# Nanobody replacements against a response regulator receiver protein

The target is a response regulator receiver protein from Syntrophobacteraceae.

Target sequence: MEAEIPCNVFVVDDDASIRKALKRLLRANGYHVVTFDCAEAFLHSDCVRVGACLVLDIRLPGISGLDLYDRLVSLNVFNPVIFMTAHDSPQWLAEAARACAVAYLRKPFDQQQLLDAIHLACGRRQASNGGSAPKE

Starting nanobody, numbered sequentially: QVQLQESGGGLVQPGGSLRLSCAASGSLFRNDWMGWYRQTPGNQRELVATIYPGGRTVYADSLKGRFTISRENAENTVYLQMNSLKPEDTAIYYCKYSAIDREDGLLEYWGQGTQVTVSS

In silico complex, binder last:
């Protein structure tokens, strides 16, 4: 059994239409995807400690995507993160940049932007064990 | 469907050791991981240890150093080596098999449990 471990993608977004669309897109492109409608559901799941790329909506009911990121760092969970947002202010962008995310995608975003970001994120995880990573 | 067969529980004196095993069979998934949980009467199941894809392990903080999880991938069998057992380790120990499937998302299967009793 050769273990080609697929890149898992976990999506946290309270919009059911976005969850459905991203699930379809990512599965069609060979990713194993699980979606969550809030940060709390993700935090209570077995997925929190599974290696993955995280796609987080910034604005969530309850714990925000940025608060979720901070919580994951405090739990020593360092999966690569891609943030999604519908709107932002310059203040928000500065706060999000401190999270060291792989990418920040403004909705509506091009599907290829997301796929490229996820591909990069999955490569970063593997390359951090001894390879070189592309800059930015 | 996934079937889990646990073994290795029993009665042991304080300070002793036990090795639990759990063999997974049936329609297994490539993107899977396995773990051990335990439950005492009146309490929720709590994590003991999980071994993730690639071999990374996670343990409950209170159990570090006494328990070791390992997995034999060729036989899809997970083991829990329990050393320096204490009466408070008395519980039913459950094997958990988890997987992410392309079509069905997150899947979880539980074993029937095996009793571990540490007599005082």
């Amino acid at each position: 059994m050769e273990a080609e471990i697929p890149c898992n993608v976990f999506v946290v977004d309270d919009d059911a239409s976005i969850r459905k669309a991203l699930k379809r897109l990512l599965r069609a492109n060979g990713y194993h995807v699980v979606t969550f409608d809030c940060a709390e559901a993700f935090l209570h799941s077995d997925c929190v400690r599974v290696g993955a790329c995280l796609v987080l909506d910034i604005r969530l009911p309850g714990i925000s995507g940025l608060d979720l990121y901070d919580r994951l760092v405090s739990l020593n969970v360092f999966n690569p993160v891609i943030f999604m947002t519908a709107h932002d202010s310059p203040q928000w962008l500065a706060e999000a940049a401190r999270a060291c995310a792989v990418a920040y995608l403004r909705k509506p975003f091009d599907q290829q932007q997301l796929l490229d970001a996820i591909h990069l994120a999955c490569g970063r995880r593997q390359a951090s064990n001894g390879g070189s990573a592309p800059k930015e | 469907q996934v079937q889990l067969q646990e073994s290795g529980g029993g009665l042991v004196q304080p300070g002793g050791s036990l090795r639990l095993s759990c063999a997974a069979s049936g329609s297994l998934f490539r993107n899977d991981w396995m773990g051990w949980y335990r439950q005492t009467p009146g309490n929720q199941r709590e994590l003991v240890a999980t071994i993730y894809p690639g071999g990374r392990t996670v343990y409950a903080d209170s159990l570090k150093g006494r328990f070791t999880i390992s997995r034999e991938n060729a036989e899809n069998t997970v083991y829990l080596q329990m050393n320096s057992l204490k009466p408070e380790d008395t519980a039913i120990y459950y094997c958990k098999y988890s997987a992410i499937d392309r079509e069905d998302g997150l899947l979880e299967y539980w074993g029937q449990g095996t009793q571990v009793t540490v007599s005082s």

All structures here are computed models, and the outcomes are predicted from them, not measured.

## Round 1: Ser98 to Asn, Arg102 to Asp, Leu106 to His

In the binder's CDR3 loop, Ser98 hydrogen-bonds to target Asp46, Arg102 contacts target Arg27, Gly30 and His32, and Leu106 rests against target Val34 and Cys47. How do Asn, Asp and His fare instead?

Result: The variant ranks far worse, with no reliable binding pose. Lost packing or hydrogen bonding may be responsible.

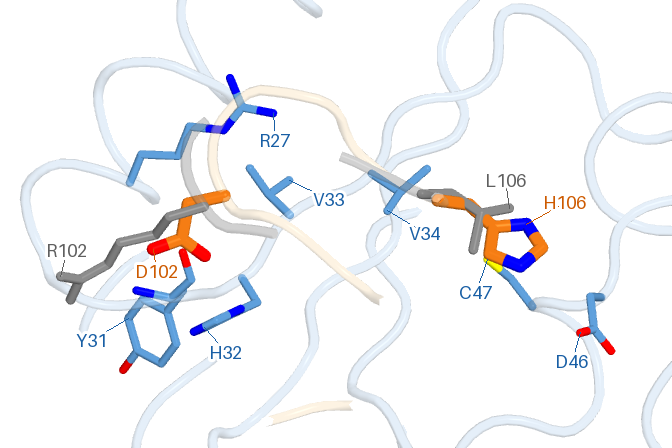
Arg102 to Asp and Leu106 to His overlaid on the parent's pose, with old side chains gray, new ones orange and target residues, including Arg27 and Val34, blue. Throughout, dashed lines are the polar contacts of just the one model drawn; the text follows the consensus of the predictions, so the two can differ.

## Round 2: Phe29 to Ser

Binder Phe29, in CDR1, has no lasting target contact. Does shrinking it to Ser matter?

Result: Computed binding is essentially unchanged, and the parent sequence stays. Ser29 does not engage the target either.

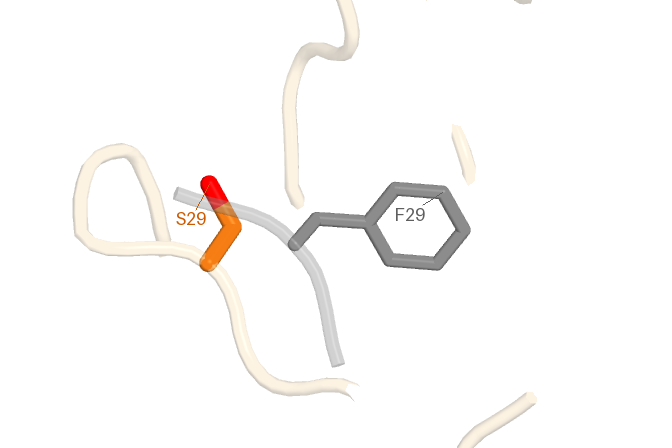
Phe29 to Ser, with no target residue nearby.

## Round 3: Trp33 to Met, Ser98 to Gln, Arg102 to Asp

Binder Trp33, in CDR1, lies against target Val50 and, like Ser98, hydrogen-bonds to target Asp46. What if they become Met and Gln, while Asp replaces Arg102 beside target His32?

Result: The set is predicted to destabilize the complex greatly, leaving its geometry uncertain. Met lacks the ring NH that Trp offers Asp46, one possible cause.

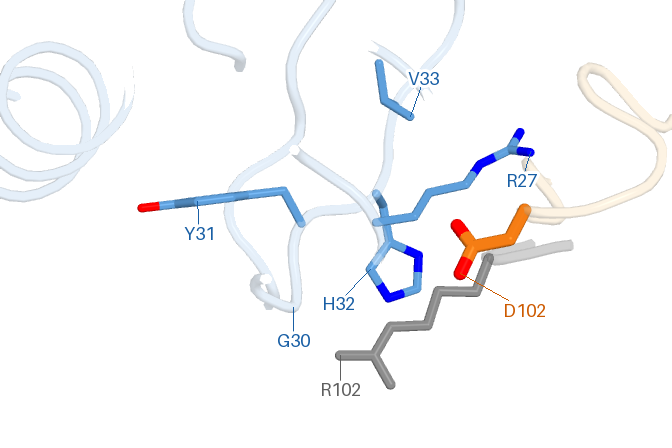
Arg102 to Asp overlaid near target Arg27, Gly30 and His32.

## Round 4: Tyr52 to Asp, Lys96 to Arg

Binder Tyr52, in CDR2, covers target Arg49 and Val50, while Lys96 forms a salt bridge with target Asp46. Can Asp and Arg fill these roles?

Result: Computed binding drops sharply, and no clear pose emerges. Asp removes aromatic packing and bulkier Arg may fit poorly, but their effects cannot be separated.

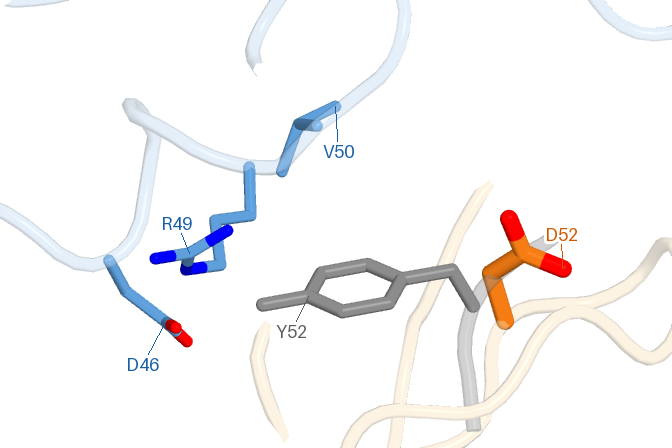
Tyr52 to Asp overlaid near target Asp46, Arg49 and Val50.

## Round 5: Asn31 to His, Ile100 to Ser

Binder Asn31 hydrogen-bonds to target Asn8 and His32. Binder Ile100 nestles among those two, Phe10 and Val34. What happens with His and Ser?

Result: The pair is expected to hurt badly, and the binder's placement becomes uncertain. Small, polar Ser probably cannot cover this partly hydrophobic patch, though His31 may contribute.

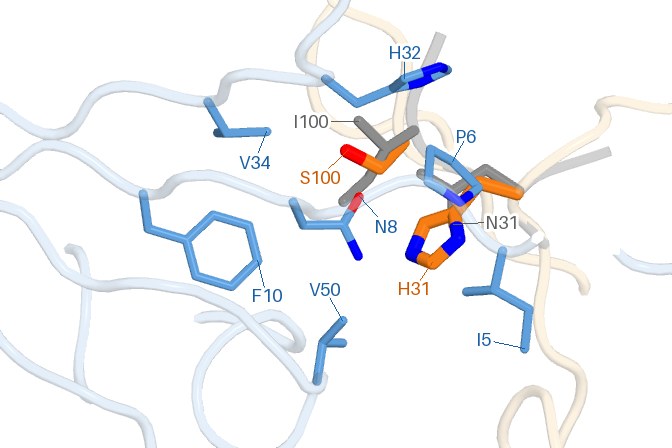
Asn31 to His and Ile100 to Ser overlaid near target Asn8, Phe10 and His32.

## Round 6: Gly105 to Gln

Binder Gly105 grazes target Arg27, Val33 and Val34. What does adding a Gln side chain do?

Result: It ranks worse, without a dependable pose. CDR3 may need glycine's small size or flexibility here.

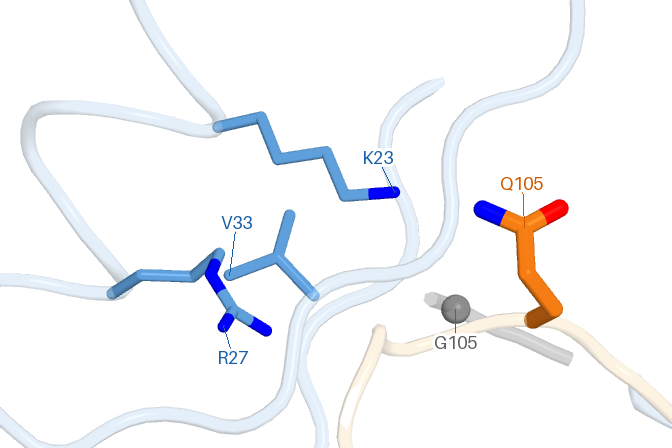
Gly105 to Gln near target Lys23, Arg27 and Val33.

## Round 7: Glu103 to Arg

Binder Glu103 only brushes target Arg27. How does reversing its charge with Arg play out?

Result: Computed binding goes down, and the new contacts are unresolved. Repulsion from Arg27 is a plausible cause.

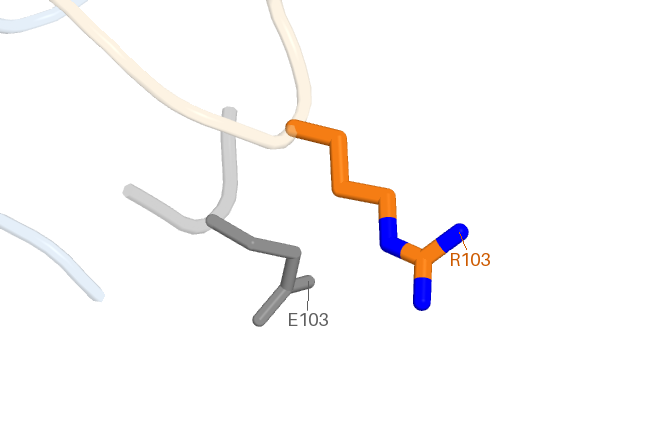
Glu103 to Arg, with no target residue close enough to draw.

## Round 8: Leu28 to Ile, Phe29 to Ser, Leu106 to Tyr

Binder Leu28 and Phe29 lack persistent contacts, while Leu106 meets target Val34 and Cys47. What do Ile, Ser and Tyr change?

Result: The variant ranks better and becomes the parent sequence. Tyr106 keeps the packing and hydrogen-bonds to target Asp46, whose close approach to the like-charged binder Glu108 disappears. Tyr is the likeliest contributor, though it is not tested alone.

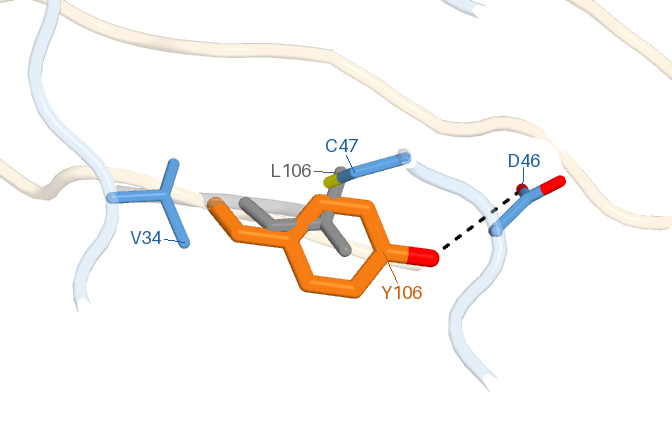
Leu106 to Tyr beside target Val34, Asp46 and Cys47.

## Round 9: Arg56 to Ile, Ile100 to Phe

Binder Arg56 hydrogen-bonds to the backbone of target Arg49, bringing two positive charges together. Binder Ile100 sits against target Phe10 and its neighbors. How do Ile56 and Phe100 compare?

Result: They rank far worse, with no trustworthy pose. Phe may be too bulky for the patch.

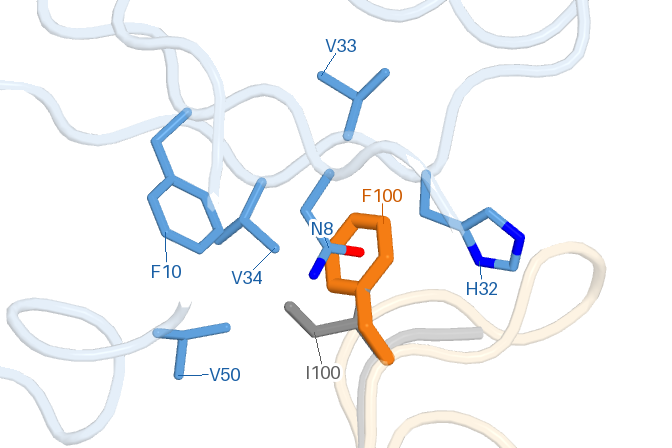
Ile100 to Phe overlaid near target Phe10, His32 and Val34.

## Round 10: Arg56 to Ile, Val58 to Asp

Binder Arg56 and Val58, in CDR2, both contact target Arg49. What if Ile56 comes with Asp58?

Result: The pair is predicted to stabilize the complex and is carried forward. Ile56 loses steady contact, while Asp58 forms a salt bridge with Arg49. Binder Trp33 gains packing against target Cys47, and Tyr52 a hydrogen bond to the target's Asp46 backbone. Trading repulsion for attraction probably explains the gain, which also casts suspicion on Phe100 in round 9.

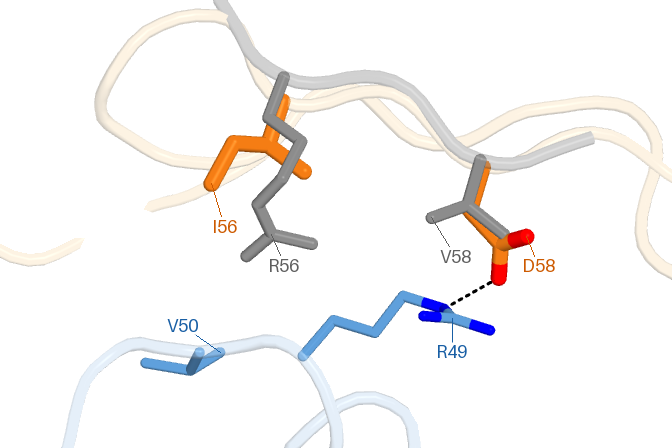
Arg56 to Ile and Val58 to Asp beside target Arg49 and Val50.

## Round 11: Asn31 to Asp, Tyr52 to His, Asp58 to Gln

Binder Asn31 touches target Pro6 and Asn8, Tyr52 spans target Asp46, Arg49 and Val50, and Asp58 pairs with Arg49. Do Asp, His and Gln suit these sites?

Result: Computed binding falls steeply, and the pose is uncertain. Neutral Gln cannot keep the salt bridge, which is probably part of the cost.

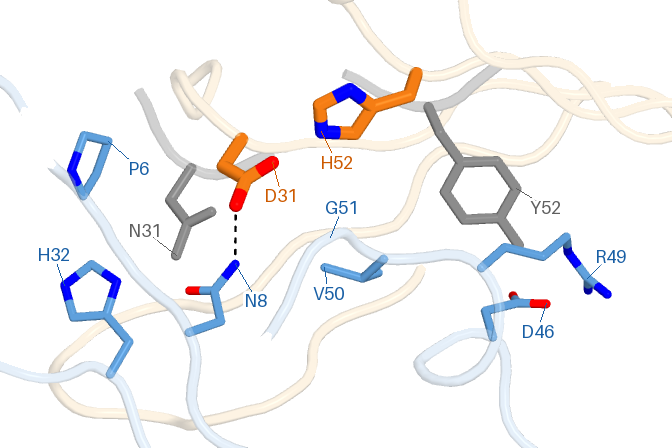
Asn31 to Asp and Tyr52 to His near target Asn8, Asp46 and Arg49.

## Round 12: Asp104 to Gln, Gly105 to Glu

Binder Asp104 and Gly105 both skim target Arg27. What happens when Gln and Glu shift the negative charge along by one position?

Result: This is expected to hurt greatly, and no convincing pose appears. As in round 6, losing glycine may distort the loop, though losing Asp104 could also matter.

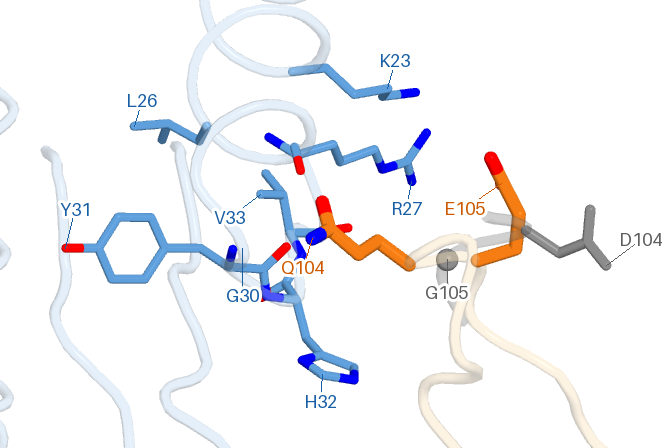
Asp104 to Gln and Gly105 to Glu overlaid near target Arg27 and Val33.

## Round 13: Arg30 to Ser, Tyr106 to Leu

Binder Arg30 hydrogen-bonds to the backbone of target Glu4, and Tyr106 to target Asp46. How do Ser and Leu perform?

Result: They rank worse. Leu106 still meets target Val34 and Cys47, but both hydrogen bonds vanish and binder Glu108 again lies near Asp46. This mirrors round 8, supporting a role for Tyr106.

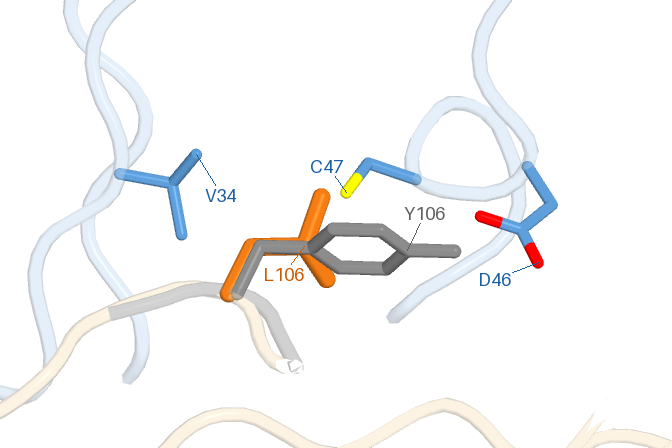
Tyr106 to Leu beside target Val34, Asp46 and Cys47.

## Round 14: Arg30 to Ile, Gly55 to Asp, Arg102 to Lys

Binder Arg30 reaches target Glu4, Gly55 has no regular partner, and Arg102 contacts target Arg27, Gly30 and His32. What follows from Ile, Asp and Lys?

Result: The ranking holds about level, so the parent sequence stays. Ile30 grazes target Pro6, Lys102 retains only His32, and binder Ile100 gains a backbone hydrogen bond to His32. Gains and losses may cancel.

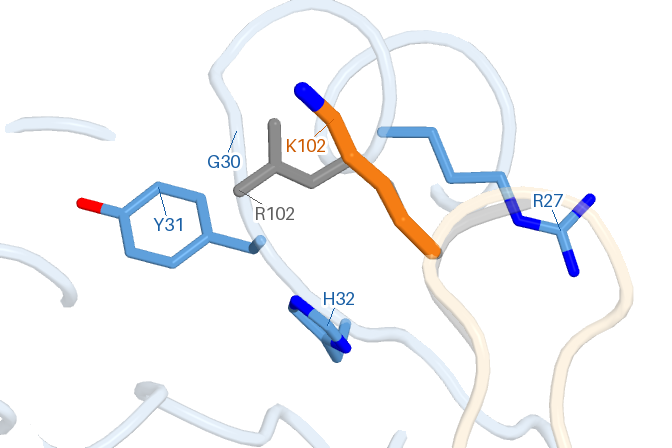
Arg102 to Lys near target Arg27, Gly30 and His32.

## Round 15: Pro53 to Ala

Binder Pro53, in CDR2, makes no sustained target contact. Does Ala make a difference?

Result: Computed binding goes up, and Ala53 joins the parent sequence. It makes no steady contact either, so contacts do not explain the gain. Removing proline's constraint might let neighboring Tyr52 settle better.

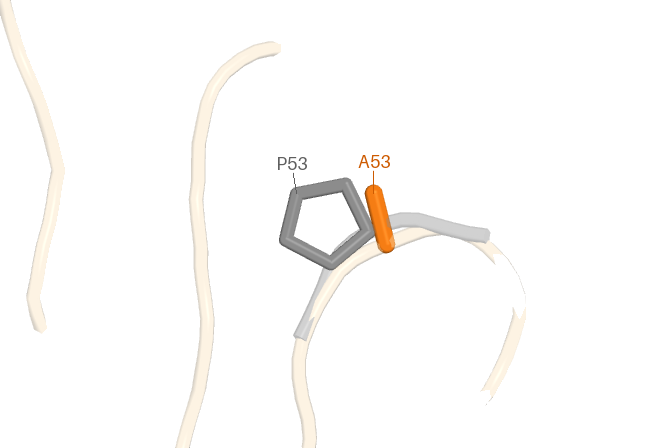
Pro53 to Ala, with no target residue nearby.

## Round 16: Ser98 to Tyr

Binder Ser98 hydrogen-bonds to target Asp46. Can the hydroxyl of Tyr do the same job?

Result: This replacement is predicted to destabilize the complex severely, leaving no reliable pose. The large ring probably crowds the residues around Asp46.

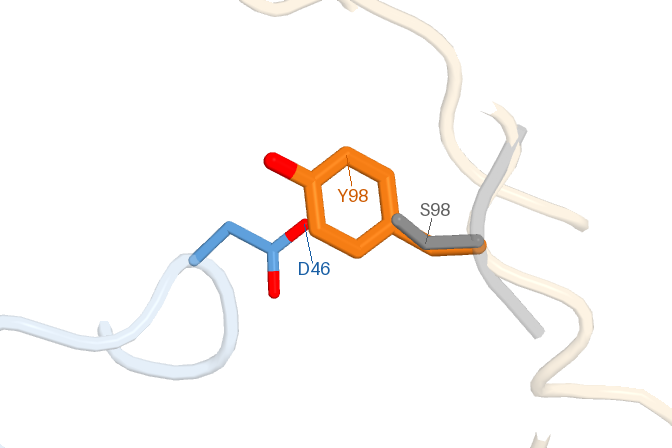
Ser98 to Tyr overlaid beside target Asp46.

## Round 17: Tyr52 to Pro, Ile100 to Ala, Arg102 to Asn

Binder Tyr52 covers target Asp46, Arg49 and Val50, while Ile100 and Arg102 both lean on target His32. How do Pro, Ala and Asn fare?

Result: The variant ranks far worse and cannot be placed with confidence. All three side chains shrink, probably sacrificing packing.

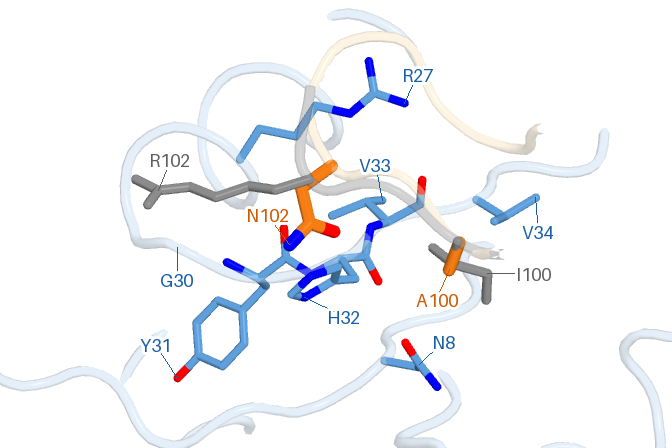
Ile100 to Ala and Arg102 to Asn overlaid near target Gly30, His32 and Val34.

## What this target wants

The best design comes from round 15 and ranks far better than the start. It carries Leu28 to Ile, Phe29 to Ser, Pro53 to Ala, Arg56 to Ile, Val58 to Asp and Leu106 to Tyr.

Final sequence: QVQLQESGGGLVQPGGSLRLSCAASGSISRNDWMGWYRQTPGNQRELVATIYAGGITDYADSLKGRFTISRENAENTVYLQMNSLKPEDTAIYYCKYSAIDREDGYLEYWGQGTQVTVSS

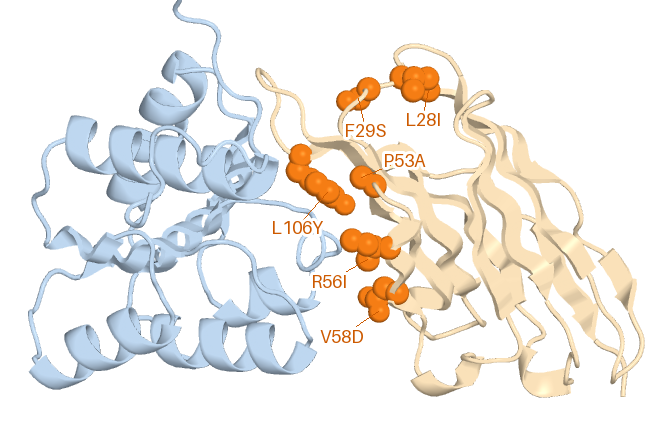
The final complex, with the target pale blue, the binder pale orange and side chains differing from the start as orange spheres.

The predictions favor surrounding target Asp46 with hydrogen-bond donors: the binder's aromatic Trp33, Tyr52 and Tyr106, positive Lys96 and small Ser98. Near target Arg49, they favor an acid at binder position 58 together with a neutral residue at 56. A medium-sized hydrophobic side chain, Ile100, suits the target's Phe10 and Val34 patch, flanked by binder Asn31 bonding to target Asn8 and a long Arg or Lys at 102 against target His32. Away from direct contact, Ala is preferred to Pro at binder position 53.

The models argue against bulk at binder position 98, a positive charge at 103 and long side chains at 105. Changing Tyr52 or Ile100, or placing Asp at 102, also looks unfavorable, although that evidence comes only from combined replacements.